A protein surface that mixes exposed aromatic and aliphatic side chains with charged ones poses a double problem: a binder has to cover the greasy parts closely while leaving each nearby charge with either water or a suitable partner. The site on the ribosomal silencing factor RsfS, from Gammaproteobacteria, was such a surface, and the binder was a nanobody. All structures and binding effects described here were computed, not measured, and may be mistaken.

Target sequence: MNAQPVLDAEALRDLAVSVLDDAKGEDIQVIDLRDRSSFADFMIVASGNSTRQVKAMADRLVQRAKAAGVQPLGVEGEREAEWVLVDLVDVVVHLMLPQTRAFYNIEKLWSAPPASQSAQI

Starting nanobody: QVQLQESGGGLVQAGGSLRLSCAASGFTSSIDAMGWYRQAPGKEREFVAAILVDGSTNYADSVKGRFTISRDNAKNTVYLQMNSLKPEDTAVYYCAALDPRGERPKFYWGQGTQVTVSS

The predicted pose of the binder on its target:
Amino acid sequence: MNAQPVLDAEALRDLAVSVLDDAKGEDIQVIDLRDRSSFADFMIVASGNSTRQVKAMADRLVQRAKAAGVQPLGVEGEREAEWVLVDLVDVVVHLMLPQTRAFYNIEKLWSAPPASQSAQI
Amino acid sequence: QVQLQESGGGLVQAGGSLRLSCAASGFTSSIDAMGWYRQAPGKEREFVAAILVDGSTNYADSVKGRFTISRDNAKNTVYLQMNSLKPEDTAVYYCAALDPRGERPKFYWGQGTQVTVSS
Repeated sequence: MNAQPVLDAEALRDLAVSVLDDAKGEDIQVIDLRDRSSFADFMIVASGNSTRQVKAMADRLVQRAKAAGVQPLGVEGEREAEWVLVDLVDVVVHLMLPQTRAFYNIEKLWSAPPASQSAQI
Repeated sequence: QVQLQESGGGLVQAGGSLRLSCAASGFTSSIDAMGWYRQAPGKEREFVAAILVDGSTNYADSVKGRFTISRDNAKNTVYLQMNSLKPEDTAVYYCAALDPRGERPKFYWGQGTQVTVSS
């Protein structure tokens, strides 16, 4: 696959947010992992209000990423769709029902600020 | 196959200290984030503390200044030093980890260790 990596991590982050927003994803949170983790540059967490919406968000994200030349490394959890992970290599996206998201609260694991200026977005 | 094992819980008098440990095994790569949650009887599970592989930490407001999280990256082990314990800290403490790179990214819980603080 000689696909051009023209989409850097920041552009992929922005594409993913735009796709999720267009799909009516709620509470879209971006966590900057640069300088903190080697597995990805960004993590995105967003909610869909039903398993059907979560599936649709994931499908759209995969389609749009492929159209932009980004081959997903994997998609997990789409059968149950209470929590779907879409791995776009530089960006990892968690799509969850609101109650599932509240129970696991995964944002807290990575929300630790590296400096005193630590406004969460 | 992935396991989180907590240890170090027990009964302690108010004002005392305990150190919890959580050893992670079965992961195929470095664990980027580990943390602690707790659940008191009749209450929802709540976040306590987290530490990233780079050493960055985050604490719940209720424990800041009293609890310290640390980790040994070579052993994939996280520690929670709990000082100045209060009866309100009584709970089952759960270690948590997210493995973002395994065959399936998954959030893992330990089985929990009981901490009881008596007055």

Residues were numbered sequentially along each chain, without an antibody numbering scheme. Each candidate was made from the current lead, which at first was the starting nanobody.

The first candidate carried L52Q in CDR2, and its predicted effect was neutral. Leucine had rested against the target's Arg36 and Trp110, whereas glutamine kept the Trp110 contact and hydrogen-bonded to the target backbone at Leu109 and Trp110. The new bonds may only have repaid the cost of removing an amide from water. The lead was unchanged.

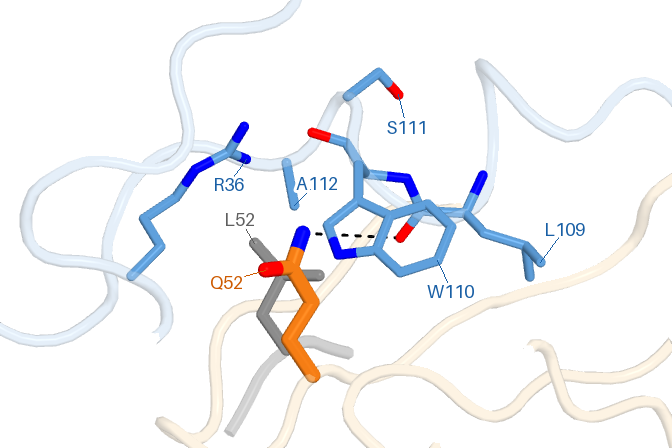
L52Q, with the old side chain in gray, the new one in orange, and target residues including Arg36, Leu109 and Trp110 in blue. Only one of the repeated predictions is pictured each time, with dashes for its possible hydrogen bonds; the description keeps to bonds found in a majority of the models.

R101I, in CDR3, was predicted to diminish binding. Arginine had lain against the target's Phe39 and hydrogen-bonded to its backbone, a bond that an isoleucine side chain cannot make. The candidate could not be placed reliably on the target and was dropped.

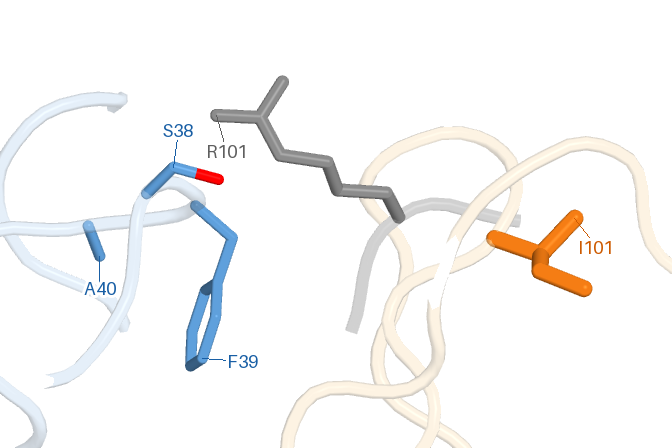
R101I laid onto the earlier design's pose, near target Ser38, Phe39 and Ala40.

For D32Q, in CDR1, the predicted effect was positive. Like aspartate, glutamine hydrogen-bonded to the target's Ser37 and touched Phe39 and Trp110, but a neutral amide probably sat more comfortably than a charge beside those rings. In CDR2, the binder's Asp54 also gained a salt bridge, and Ser56 a hydrogen bond, with target Arg36. This candidate became the current lead.

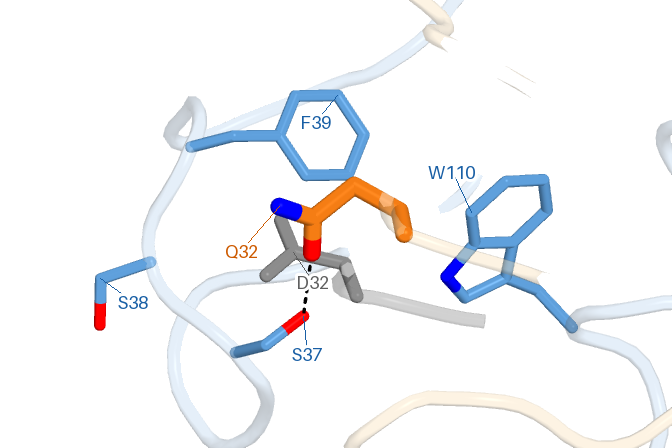
D32Q with target Ser37, Phe39 and Trp110.

The replacement R101Y was predicted to diminish binding sharply. In the current lead, the binder's Arg101 formed a salt bridge with target Asp87, hydrogen-bonded to the backbone of Phe39 and Val89, and lay against Phe39 and Val92. Tyrosine has neither the charge nor the array of hydrogen-bond donors for that role, which may explain why no dependable pose emerged.

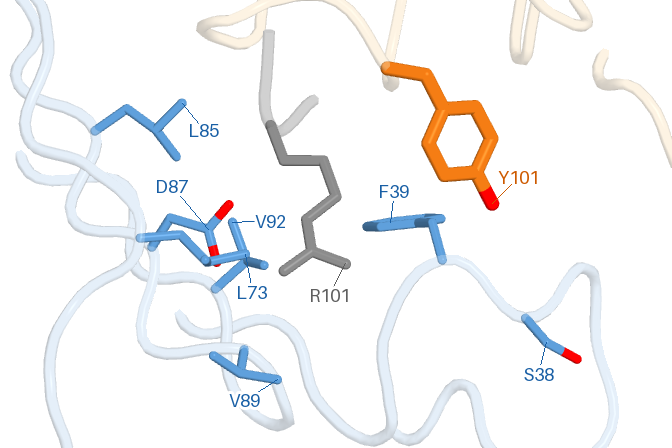
R101Y overlaid on the earlier design's pose, among target Phe39, Asp87, Val89 and Val92.

With R101E, the predicted effect was strongly negative. This candidate also lacked a trustworthy pose, but in the lead's arrangement glutamate would have faced the target's Asp87 and backbone carbonyls with a negative charge and no hydrogen to donate. Arginine stayed.

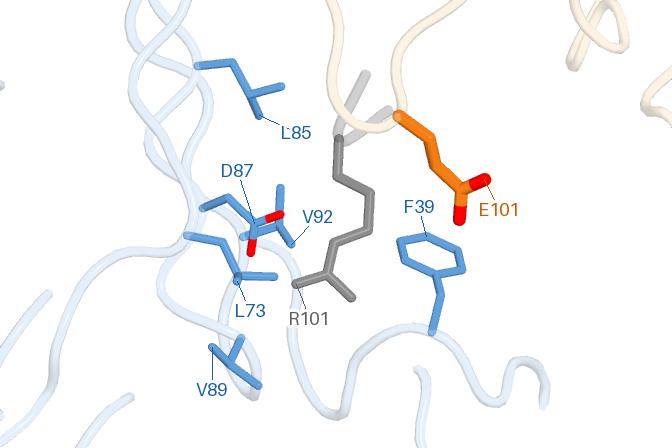
R101E with target Phe39, Asp87 and Val89.

Combining S56A in CDR2 with R101E was predicted to diminish binding greatly. Alanine removed the hydroxyl that had bonded to target Arg36, and the geometry of the new complex was uncertain. Because R101E had already caused a large drop alone, the pair revealed little about the binder's Ser56. Neither replacement was kept.

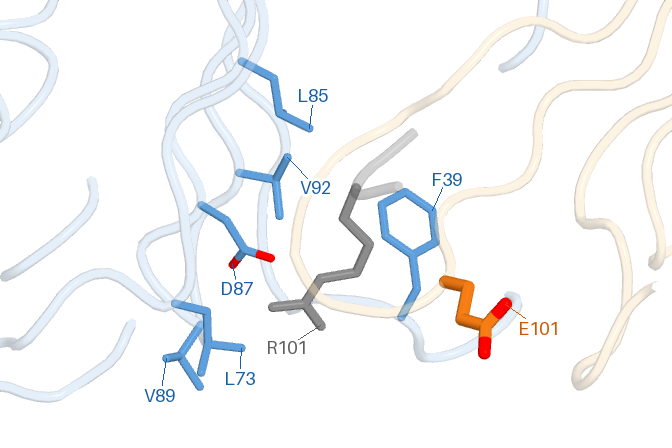
R101E from the paired candidate, laid onto the earlier design's pose near target Phe39, Asp87 and Val92.

P100H, in CDR3, had a large negative predicted effect. Proline had nestled against the target's Phe39 and Trp110 while its backbone hydrogen-bonded to His94. Histidine is larger and more polar and frees a backbone angle that proline fixes, so either fit or loop shape could have suffered. Without a reliable model of the complex, the two could not be separated.

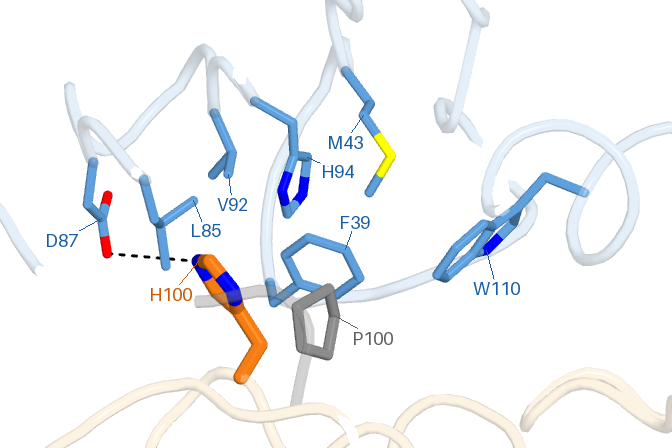
P100H among target Phe39, His94 and Trp110.

The candidate bearing Q32L was predicted to diminish binding. Leucine might have suited the target's Phe39 and Trp110, but it could not reproduce glutamine's hydrogen bond to Ser37, and its placement remained unresolved. Since both aspartate and glutamine had made that bond, the position appeared to need a polar tip. The lead kept Gln32.

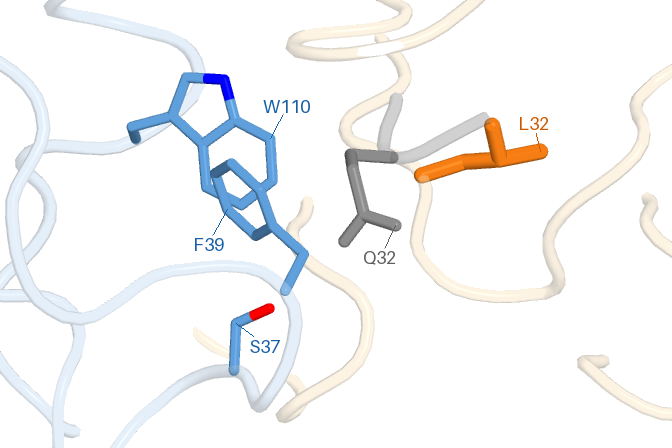
Q32L beside target Ser37, Phe39 and Trp110.

When P100F and R104N were made together in CDR3, the predicted effect was negative. Phenylalanine touched the target's Phe39, His94 and Trp110 but lacked proline's backbone bond to His94, and the binder's neighboring Arg101 lost contact with target Val92. Binder residue 104 only grazed target Glu76 before and after. The contacts pointed toward position 100, although the pairing left the cause open.

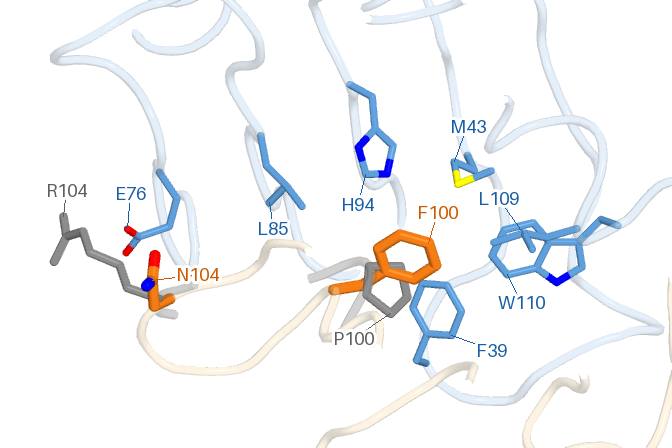
P100F and R104N with target Phe39, Glu76, His94 and Trp110.

E103G, also in CDR3, was predicted to boost binding substantially. Glutamate had made only glancing contact with the target's Glu76, and glycine merely brushed Trp83 and Leu85, so direct packing explained little. Removing a negative charge near Glu76 may have relieved repulsion, and glycine's flexibility may have let the loop settle differently. Consistent with a shift, the binder's Arg104 gained a salt bridge to target Glu82, while its Lys106 let go of target Trp83 and Leu85. The current lead now carried D32Q and E103G.

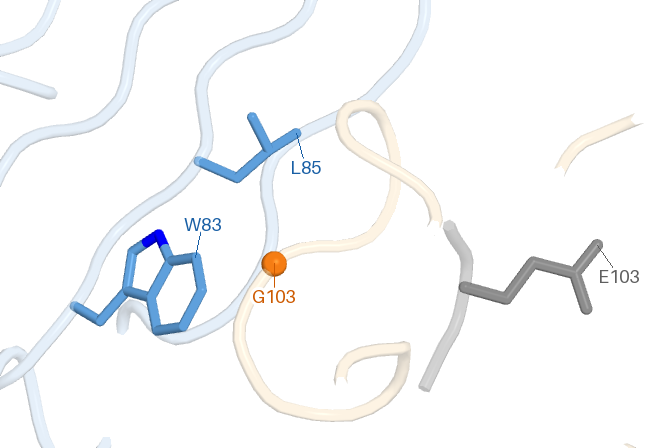
E103G, with the old binder laid onto the new pose, near target Trp83 and Leu85.

The next candidate joined L52Q in CDR2 with L98P in CDR3, and the predicted effect was positive. Gln52 stayed against the target's Trp110 and added hydrogen bonds to Arg36 and the backbone of Trp110 and Ser111. Pro98 touched target Leu109 and Trp110, where leucine had touched Ile106 and Trp110, and may have stiffened the base of the loop. The binder's Pro100 lost its backbone bond to target His94. L52Q alone had been neutral, but in a different background, so the gain could not be assigned to either replacement. Both entered the current lead.

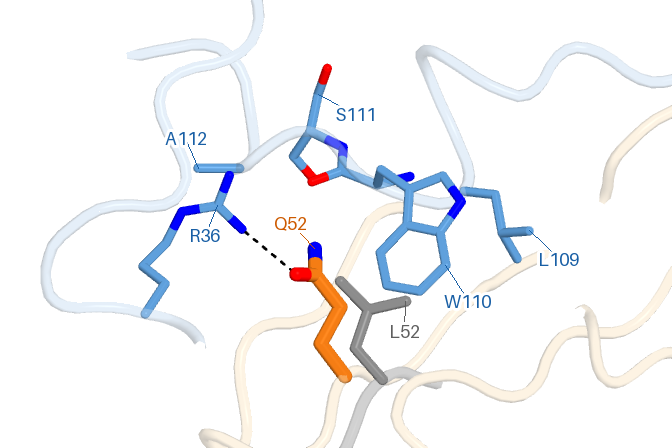
L52Q with target Arg36, Trp110 and Ser111.

A50F, in CDR2, was predicted to diminish binding markedly. Both alanine and phenylalanine contacted the target's Leu109, but with the ring present the binder lost the hydrogen bonds from Gln32 to target Ser37 and from Gln52 to the backbone of target Trp110. Its Phe47 also parted from target Asn105. The bulky ring probably wedged apart surfaces that a methyl group had allowed to meet, and alanine was retained.

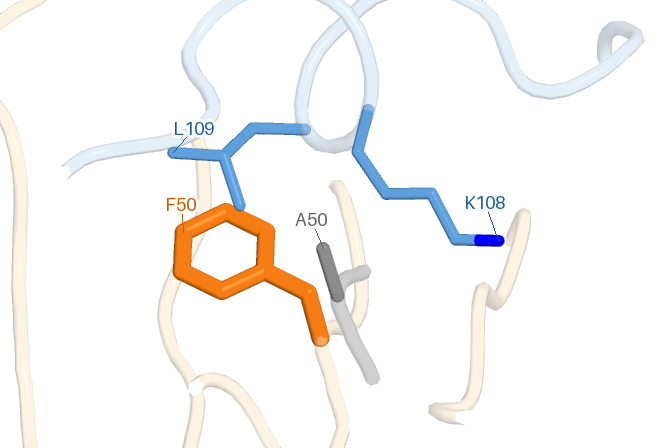
A50F next to target Lys108 and Leu109.

The predicted effect of R104D was negative. Arginine had formed a salt bridge with the target's Glu82 and leaned on Trp83. Aspartate kept the Trp83 contact and hydrogen-bonded to target Tyr104, but it brought a negative charge toward Glu82, and repulsion plausibly outweighed the new bond. The lead stood.

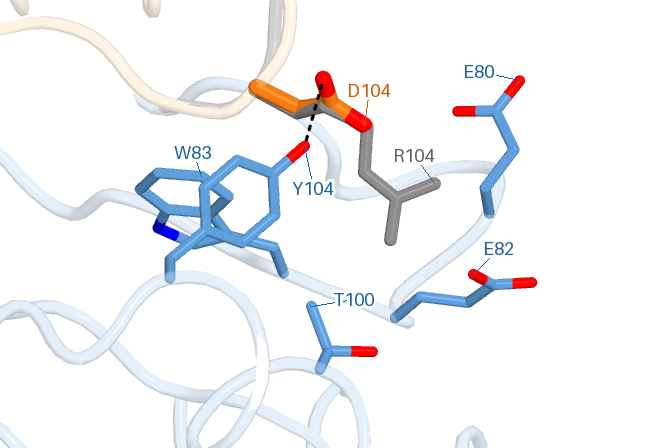
R104D with target Glu80, Glu82, Trp83 and Tyr104.

At the same position, R104G was predicted to leave binding about the same. Glycine gave up the salt bridge to target Glu82 and scarcely reached Trp83. The bridge therefore seemed dispensable, suggesting that aspartate had suffered more from what it introduced than from what it removed. Exposed salt bridges often contribute little, because water solvates the separated charges well. Arg104 remained in the lead.

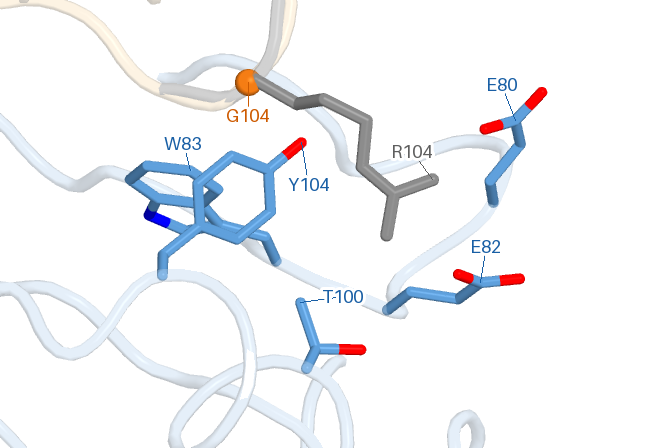
R104G near target Glu82, Trp83 and Tyr104.

N58W, in CDR2, made no appreciable difference to predicted binding. Asparagine had touched the target's Lys108 and bonded to its backbone. Tryptophan did both, added a bond to the Ser111 backbone, and spread across target Pro113, Pro114 and Gln117. That stretch near the target's C-terminus may be too mobile to reward extra contact, and the binder's Gln52 and Asp54 also shifted their contacts. The replacement was not carried forward.

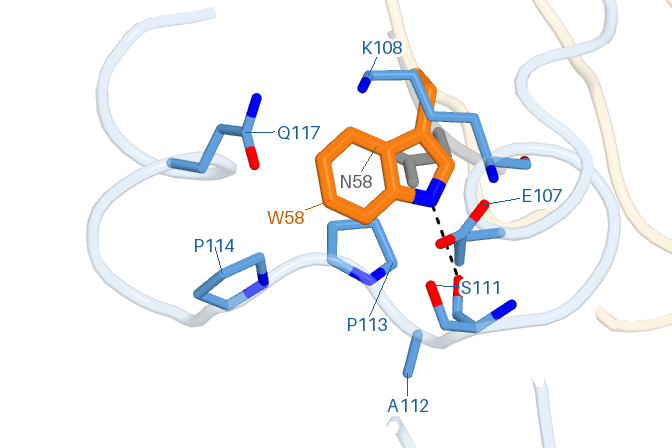
N58W with target Lys108, Ser111, Pro113, Pro114 and Gln117.

Together, P100F and G103K had a strongly negative predicted effect. Phenylalanine left proline's place on target Phe39 and Trp110 for one against Trp83, Leu85, His94 and Ile106. Lysine lost glycine's backbone hydrogen bond to target Glu76 and hardly touched that residue, despite its opposite charge. The salt bridges made by the binder's Arg104 and Lys106 disappeared as well. CDR3 seemed to have been rearranged, by either replacement or both, and the pair was discarded.

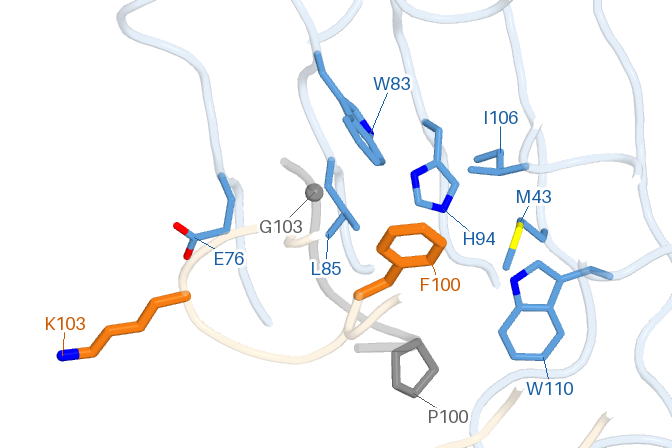
P100F and G103K among target Glu76, Trp83, Leu85, His94 and Ile106.

R101E, now made in the current lead, was predicted to diminish binding severely. Glutamate only skimmed the target's Phe39, losing arginine's salt bridge to Asp87 and its bonds to the backbone of Phe39 and Val89. The binder's Pro100 also came away from target Phe39 and Trp110. Gains elsewhere in the nanobody had evidently not made this charge reversal tolerable.

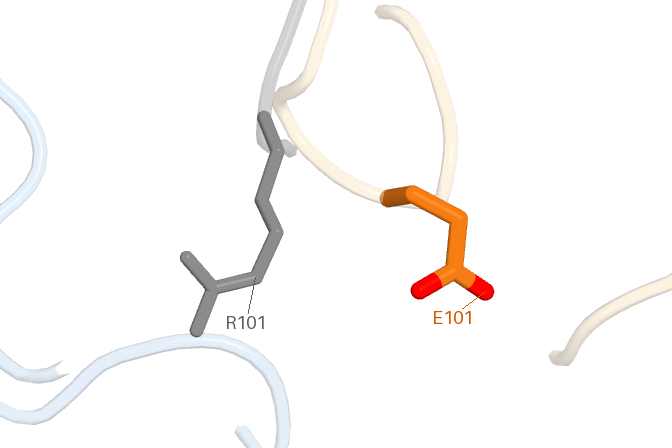
R101E, with the old binder laid onto the new pose and no target residue close enough to be drawn.

For R101P, the predicted effect was large and negative. Proline made only marginal contact with target Phe39 and reproduced none of arginine's polar interactions. Other CDR3 residues found new partners, but the binder's framework residues Tyr37, Arg45 and Phe47 lost their packing against target Tyr104, Phe103 and Asn105, respectively. The disturbance appeared to spread well beyond the loop, and the lead kept arginine.

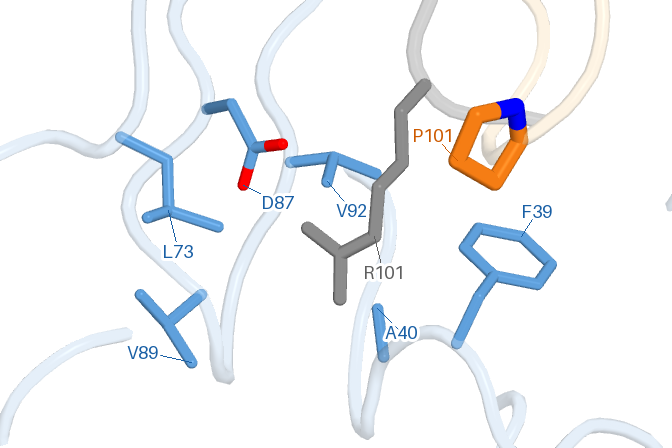
R101P with target Phe39, Asp87 and Val89.

F107R, in CDR3, was predicted to diminish binding by a wide margin. Phenylalanine had sat among the target's Trp83, Tyr104 and Leu109. No convincing pose was found with arginine, probably because this hydrophobic cluster offered little compensation for burying a charge. The replacement was rejected.

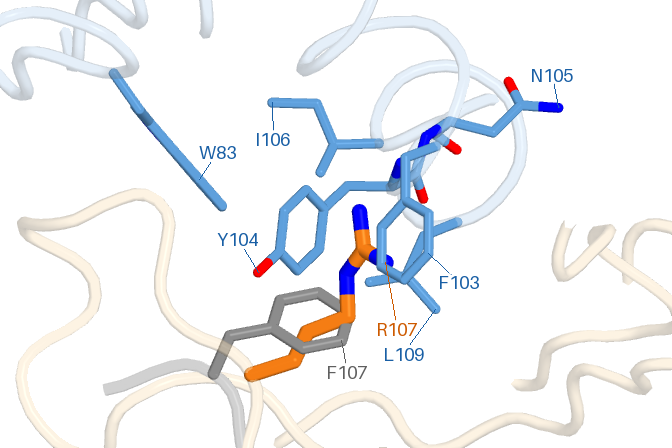
F107R laid onto the earlier design's pose, among target Trp83, Tyr104, Ile106 and Leu109.

The best design overall carried D32Q, L52Q, L98P and E103G. It was predicted to bind far better than the starting nanobody, and its interface was modelled with confidence.

Final nanobody: QVQLQESGGGLVQAGGSLRLSCAASGFTSSIQAMGWYRQAPGKEREFVAAIQVDGSTNYADSVKGRFTISRDNAKNTVYLQMNSLKPEDTAVYYCAAPDPRGGRPKFYWGQGTQVTVSS

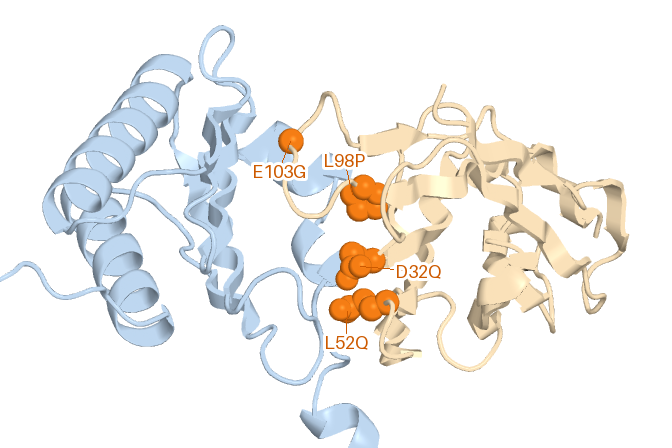
The whole final complex, with the target in pale blue, the binder in pale orange, and the side chains that differ from the start as orange spheres.

The predictions favored a binder that covered the target's hydrophobic residues with closely fitting side chains: phenylalanine at binder position 107 against Trp83, Tyr104 and Leu109, proline at 100 against Phe39 and Trp110, and a small residue such as alanine at 50 against Leu109. The clearest polar preference was arginine at 101, which reached target Asp87 and the nearby backbone and outperformed every substitute tried. Beside target Trp110, the predictions preferred a neutral hydrogen-bonding glutamine at binder position 32, along with Gln52 and Pro98 as a pair. Glycine was strongly favored over glutamate at 103.

Binder positions 58 and 104 were more permissive, accepting tryptophan and glycine, respectively, with no predicted gain or loss. What the predictions disfavored was negative charge at binder positions 101, 103 and 104, near the target's Asp87, Glu76 and Glu82, as well as bulky rings at 50 or 100, a purely hydrophobic side chain at 32, and a charged residue in place of the aromatic ring at 107.